The binder covers a patch of thiamine-phosphate pyrophosphorylase from Lishizhenia where an acidic loop with an exposed leucine lies beside a helix carrying charged side chains and a histidine. The binder is a nanobody (VHH) of 119 residues, numbered sequentially along the chain rather than by an antibody scheme. All structures and changes in binding described here come from computation, and none is measured.

Target sequence: MLILFTPEQDHPQEMEIVCALFEAGLERLHLRKPGANKEVYKAYLEALPSKYCNKVYLHQHHDLKAHFPEIKLHQRNQDLPNENFKAQTTGAHSIDEALEKLEHFEEVYLSPVFPSISKPGYESRETLSIAYLAAEKRSKIIALGGISSTTIEQAKSLGYQHFALLGTVWKAEDPLEIFRQLQMLV

Starting nanobody: QVKLEESGGGLVQAGRSLRLSCAASEHLSSDYNIGWFRQAPGKERESVAVINWGGDSTSYADSVKGRFTISRDNAKKTLYLQMNSLKPEDTAVYYCAAGSIRSRPPLSWGQGTQVTVSS

This is the structural model for those sequences.
Amino acid sequence: MLILFTPEQDHPQEMEIVCALFEAGLERLHLRKPGANKEVYKAYLEALPSKYCNKVYLHQHHDLKAHFPEIKLHQRNQDLPNENFKAQTTGAHSIDEALEKLEHFEEVYLSPVFPSISKPGYESRETLSIAYLAAEKRSKIIALGGISSTTIEQAKSLGYQHFALLGTVWKAEDPLEIFRQLQMLV
Amino acid sequence: QVKLEESGGGLVQAGRSLRLSCAASEHLSSDYNIGWFRQAPGKERESVAVINWGGDSTSYADSVKGRFTISRDNAKKTLYLQMNSLKPEDTAVYYCAAGSIRSRPPLSWGQGTQVTVSS
């Protein structure tokens, strides 16, 4: 499964691209706009064709689910949950954290699978391999961080079946072309 | 289960400041988030500010960014909310809440403290 996160800074063609990717077979969109107010999130959900709302995971302002009942919710690690609106997904930074969270969440995003390498003095990170886990557990863990056409085959060998995209899509000259390439590799 | 007790609410004129305190009955682990929520009459409860107990991660509602500051004193087991440049729309019951970042427990809630901002 390929999953897309919205860009942190607005992209001039963002909604057009999101809709084109849904038509191409995108299964999930994470609506994440850090620093944006509730009206920005509400306007985004209003602009999105209603047939895609059941594929959207909202990161902030979970009470918007009362107005958009088909959306799903993502619990950020820096927040406390809204007890009136259960989140289906959350993030984790270690395999042990992910397994613990799977007792309470449907799926967990494990990040960074491929951390960004800063220029000076940054050379290695521990590999987040889940290949040793049972298939049931592996199916509930999503790879996030550094997923691209050059890293996705290695992510598959690490045991991931589900891949979250961000910079690879939003920095591409042709987001639809890169998305179709990634579809052929999963 | 940790018990939480808020204090420091009251009546204050717009443009002025208040500092809220939340005392925890026991030490919290670094896996806890603790924060402030508020509920105005006829409105749903909203998150105001959250801090990780063991780290420096903070989160603020858009409506309070730049005016409110969350902080903690681990030795005193106390959470603070410094509320500057108060507006009438900040009028609400303010609640302290805590929960683990690794599970989905019921949150621990305080009983609330009233803040009323007059124009």

In the starting model, the nanobody's CDR1, CDR2 and framework gather around the target's L80, while CDR3 runs from the helix at E100 and H104 to the loop at E83. Each mutant is made from, and compared with, the parent sequence, meaning the best design up to that point. Mutations are always in the nanobody.

## Mutant 1: G35V

G35V, in CDR1, is predicted to destabilize the complex severely. The glycine only grazes the target's L80, and with valine there is no reliable model of the bound state. Glycine's lack of a side chain may leave room for L80 or for neighbouring nanobody residues, room that a branched valine would take up.

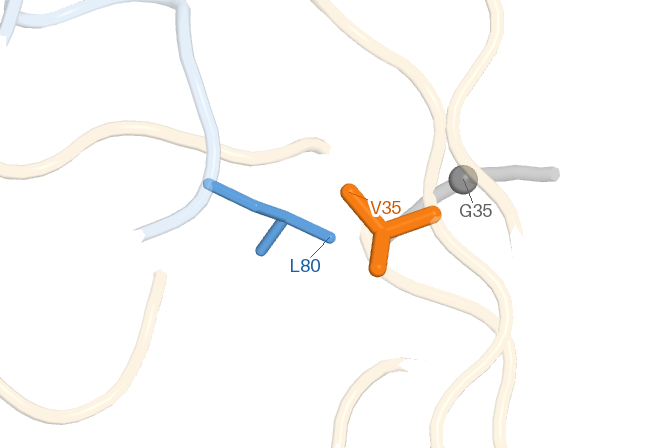
G35V beside the target's L80, with the old residue in gray, the new one in orange and the target in blue. The close-ups each come from a single predicted structure, whose polar contacts are dashed; the description keeps to bonds found in a majority of the models.

## Mutant 2: L107N

Replacing the CDR3 leucine with asparagine, L107N, is also predicted to destabilize the complex strongly. L107 packs against the target's L80, P81 and E83, and its backbone hydrogen-bonds to E83. The mutant cannot be placed with confidence, but a short polar amide is probably a poor partner for leucine and proline.

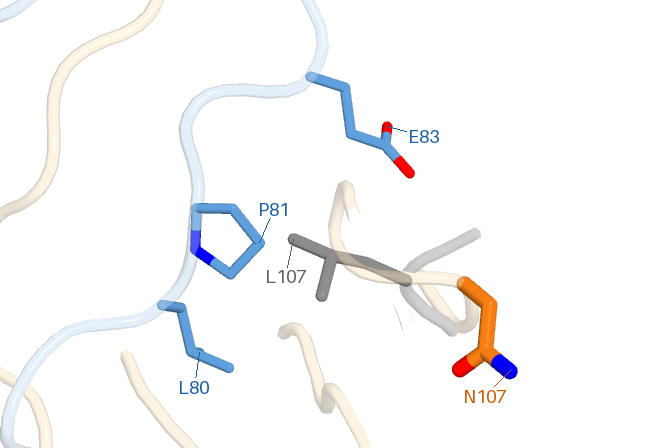
L107N laid onto the parent's pose, with the target's L80, P81 and E83.

## Mutant 3: N33S

The CDR1 mutation N33S is predicted to destabilize the complex. N33 hydrogen-bonds to the target's backbone at N77 and D79 and rests against L80. The serine mutant's pose is uncertain; its shorter side chain likely cannot bridge the backbone groups that the amide reaches.

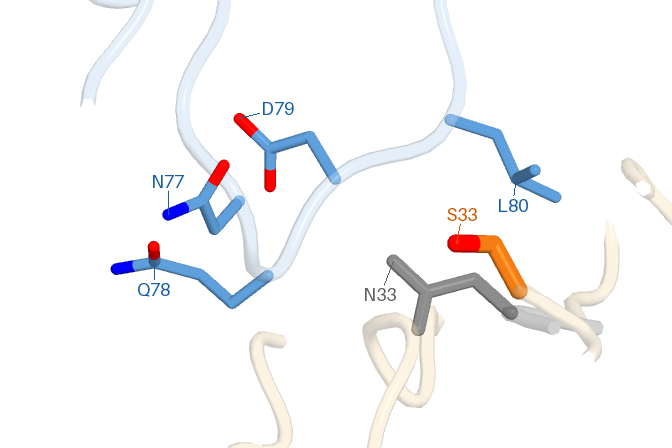
N33S laid onto the parent's pose, with the target's N77, Q78, D79 and L80.

## Mutant 4: I34M

With I34M, again in CDR1, the prediction is a less stable complex. I34 makes only marginal contact with the target's L80, and methionine yields no dependable pose. The contacts do not explain the loss.

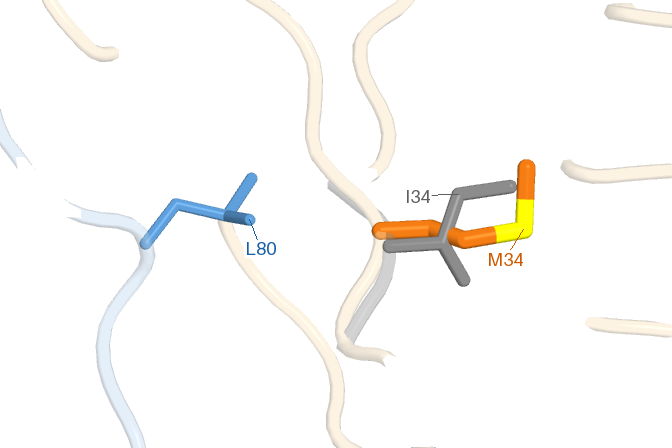
I34M near the target's L80.

## Mutant 5: R102H

R102H, in CDR3, is predicted to destabilize the complex. The arginine lies against the target's E97 and E100 and forms a salt bridge with E100. The mutant's placement is unresolved, but histidine is shorter and mostly uncharged at neutral pH, so it would probably give up that ion pair.

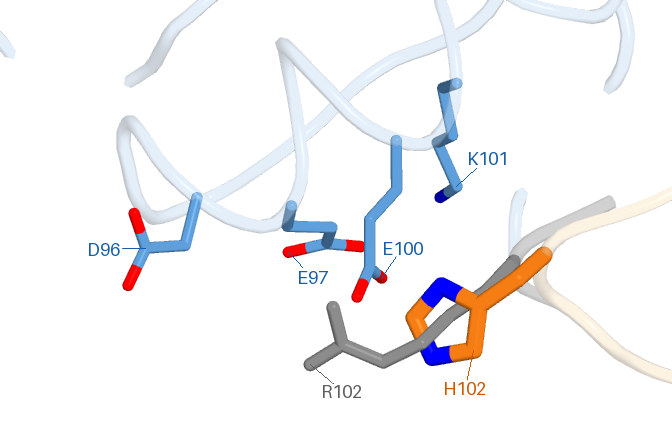
R102H with the target's D96, E97, E100 and K101.

## Mutant 6: L107R

A large destabilization is predicted for L107R. The leucine's packing against the target's L80, P81 and E83 gives way to no well-defined binding mode. Arginine could in principle pair with E83, but the result suggests that nonpolar fit matters more here than an opposite charge.

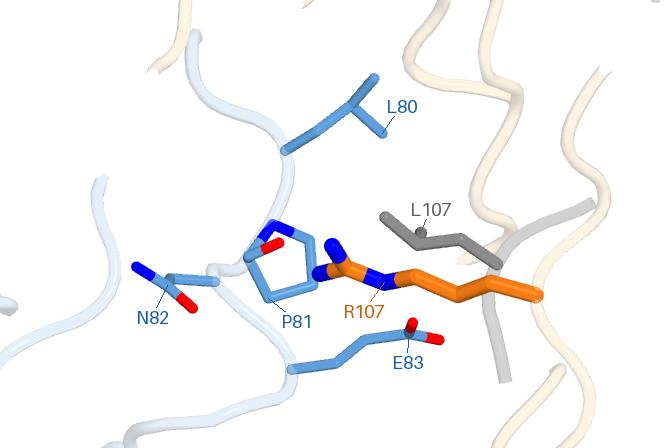
L107R laid onto the parent's pose, with the target's L80, P81, N82 and E83.

## Mutant 7: L107F

L107F is predicted to make the complex much less stable, and its pose is unreliable. Phenylalanine keeps the position hydrophobic, so that property alone is not enough. A wide, rigid ring may not fit where leucine meets the target's L80, P81 and E83.

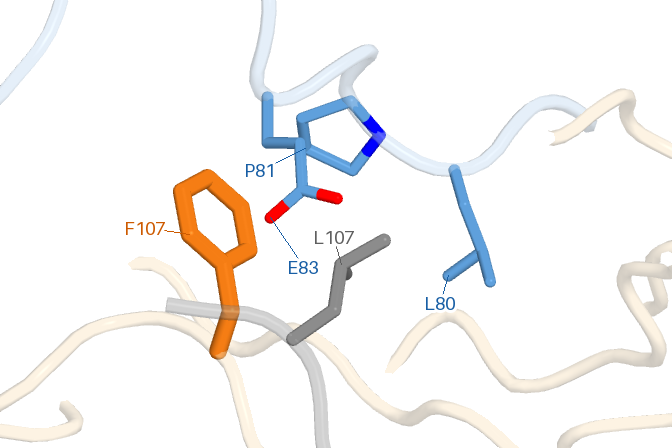
L107F with the target's L80, P81 and E83.

## Mutant 8: L107Q

The prediction for L107Q is a strongly destabilized complex. Glutamine is close to leucine in size, yet no trustworthy arrangement replaces the leucine's contacts with the target's L80, P81 and E83. Together with the other substitutions here, this suggests that both shape and nonpolar character count.

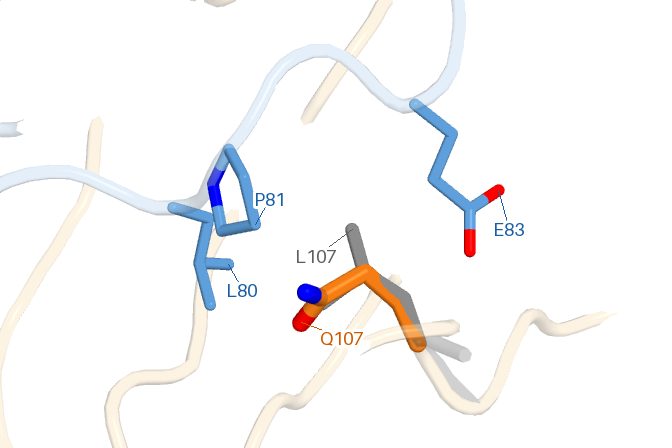
L107Q laid onto the parent's pose, with the target's L80, P81 and E83.

## Mutant 9: S103K

S103K, in CDR3, is predicted to stabilize the complex. The serine packs against the target's H104, whereas the lysine only brushes H104 and E100, so closer packing does not account for the gain. Extra positive charge near the acidic side of the helix may help, although no salt bridge appears. S103K is carried into the parent sequence.

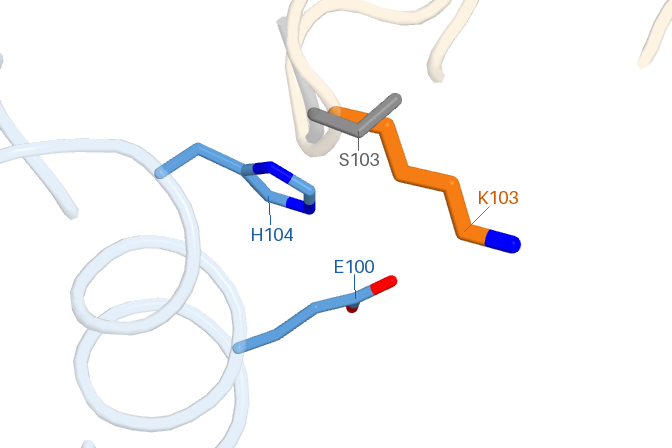
S103K with the target's E100 and H104.

## Mutant 10: L107F

On the parent sequence that now contains K103, L107F is again predicted to destabilize the complex sharply. The leucine still sits against the target's L80, P81 and E83, and phenylalanine still gives no credible pose. The lysine elsewhere in CDR3 does not appear to make the ring easier to accommodate.

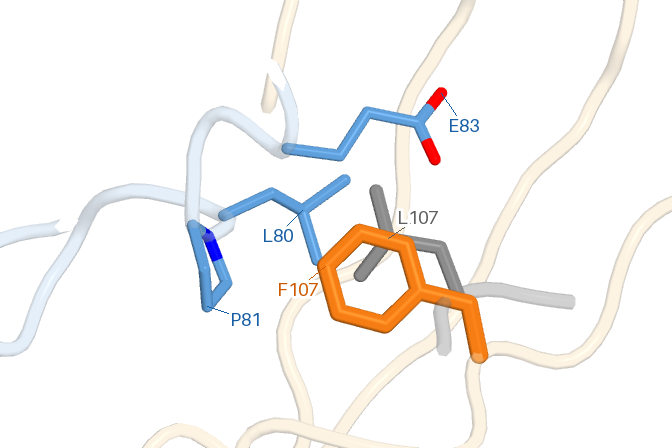
L107F with the target's L80, P81 and E83.

## Mutant 11: I101S

The CDR3 mutation I101S is predicted to destabilize the complex greatly. I101 hydrogen-bonds through its backbone to the target's K101, and the mutant's position on the target is uncertain. Serine has the same backbone groups, so the contact alone does not explain the loss. A bulky side chain may be needed to hold this part of CDR3 in shape.

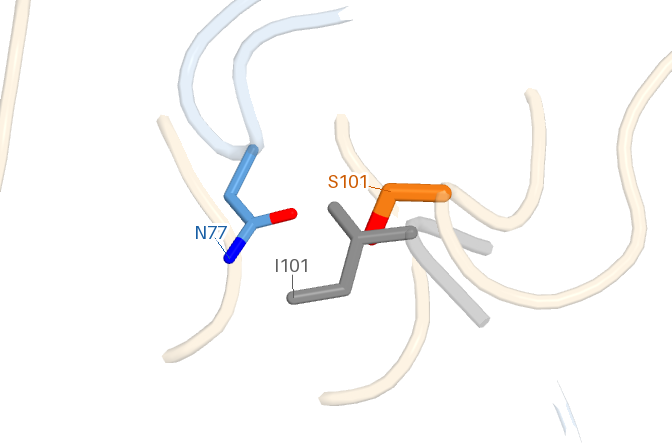
I101S with the target's N77.

## Mutant 12: N33R

N33R is predicted to destabilize the complex by a wide margin. In the current parent sequence, N33 hydrogen-bonds to the target's backbone at N77, Q78 and D79 and packs against L80. Arginine leaves the pose undetermined. Since both a shorter and a longer residue do worse, the site seems to need asparagine's particular reach and hydrogen-bonding geometry.

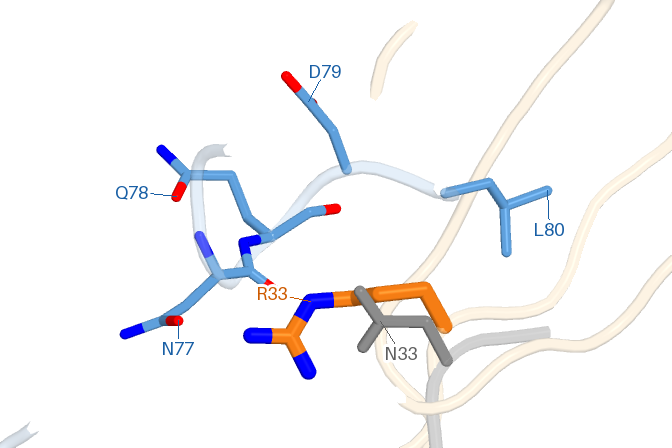
N33R with the target's N77, Q78, D79 and L80.

## Mutant 13: I101Y

For I101Y, the prediction is a more stable complex. Where isoleucine offers a backbone hydrogen bond to the target's K101, tyrosine hydrogen-bonds to E100 and packs against E100, K101, H104 and F105. A ring with a polar tip plausibly suits this mix of aromatic and charged side chains.

The nanobody also shifts on the target. Its R102 trades contact with E97 for H104, and its V50 and S59 lose their packing and hydrogen bond, respectively, with D79. Framework residue E44 gains a salt bridge to the target's K38 but sits near the like-charged D63. I101Y joins S103K in the parent sequence.

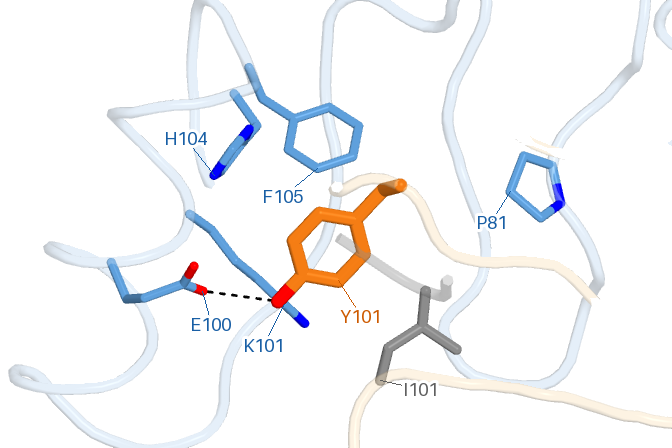
I101Y, with the old binder laid onto the new pose, beside the target's P81, E100, K101, H104 and F105.

## Mutant 14: I34Q

I34Q is predicted to stabilize the complex substantially. Glutamine, like isoleucine, hardly reaches the target's L80, so direct contact does not explain the gain. Elsewhere, the nanobody's W109 gains packing against E83, L107 loses contact with P81, and E44 loses both its salt bridge to K38 and its unfavorable closeness to D63.

This position usually points into a nanobody's core, so the effect may come through the way the binding loops are supported. Methionine was tried on an earlier parent sequence, which limits comparison between the two. I34Q is kept.

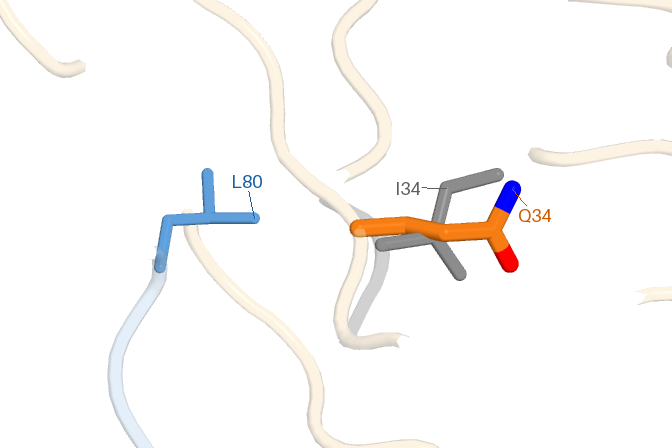
I34Q near the target's L80.

## Mutant 15: Y101I

Restoring isoleucine with Y101I is predicted to destabilize the complex heavily. The tyrosine's hydrogen bond to the target's E100 and its packing against E100, K101, H104 and F105 disappear, and isoleucine touches N77 instead. The nanobody's R104 also loses its packing against K86. The tyrosine therefore still appears to matter with Q34 in place.

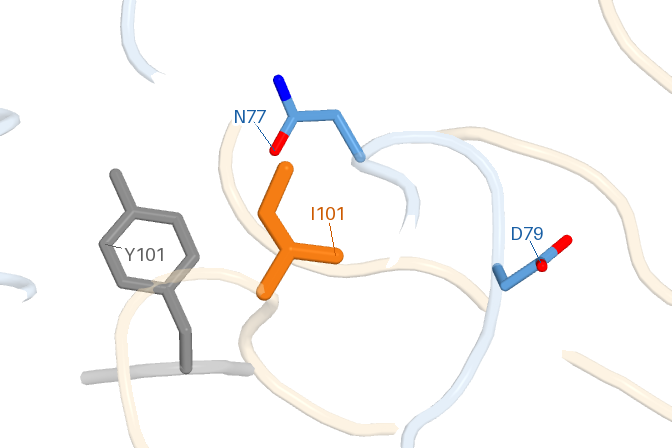
Y101I, with the old binder laid onto the new pose, beside the target's N77 and D79.

## Mutant 16: L107V

L107V is predicted to destabilize the complex. Leucine now packs against the target's L80 and E83, while valine keeps only the E83 contact. Valine is aliphatic too, but it is one carbon shorter and seems unable to reach L80.

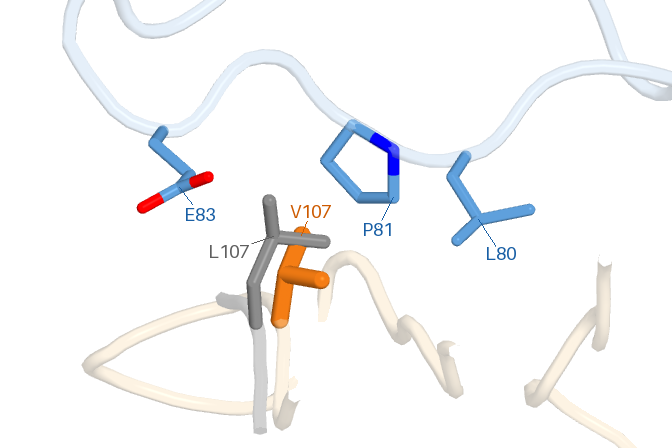
L107V with the target's L80, P81 and E83.

## What the target wants

The best design overall is mutant 14, which carries I34Q, I101Y and S103K. Its interface is modelled with confidence, and it is predicted to form a far more stable complex than the starting nanobody.

Final nanobody: QVKLEESGGGLVQAGRSLRLSCAASEHLSSDYNQGWFRQAPGKERESVAVINWGGDSTSYADSVKGRFTISRDNAKKTLYLQMNSLKPEDTAVYYCAAGSYRKRPPLSWGQGTQVTVSS

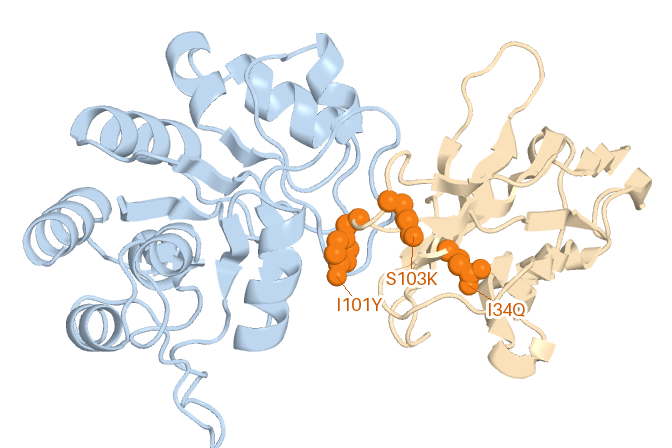
The final complex, with the target in pale blue, the nanobody in pale orange and the side chains that differ from the start as orange spheres.

On the target's loop, the predictions favor a close nonpolar fit around L80, supplied by the nanobody's F37, V50 and L107. Leucine is preferred at 107 over every polar, charged, aromatic or shorter replacement tried. The loop's backbone from N77 to D79 is best met by asparagine at nanobody position 33. In the final model, the nanobody's P106 also rests on P81 and its W109 packs against and hydrogen-bonds to E83, though neither is tested by mutation.

On the helix, the predictions favor tyrosine at nanobody position 101, lying against the target's E100, K101, H104 and F105, and arginine at 102 to pair with E100. Lysine at 103 and glutamine at 34 are also favored, for reasons their direct contacts leave open.

The changes that the predictions argue against are filling the space at nanobody G35 with valine, shortening or lengthening N33, putting methionine at 34, replacing R102 with histidine, giving up the ring at 101, and disturbing the leucine at 107.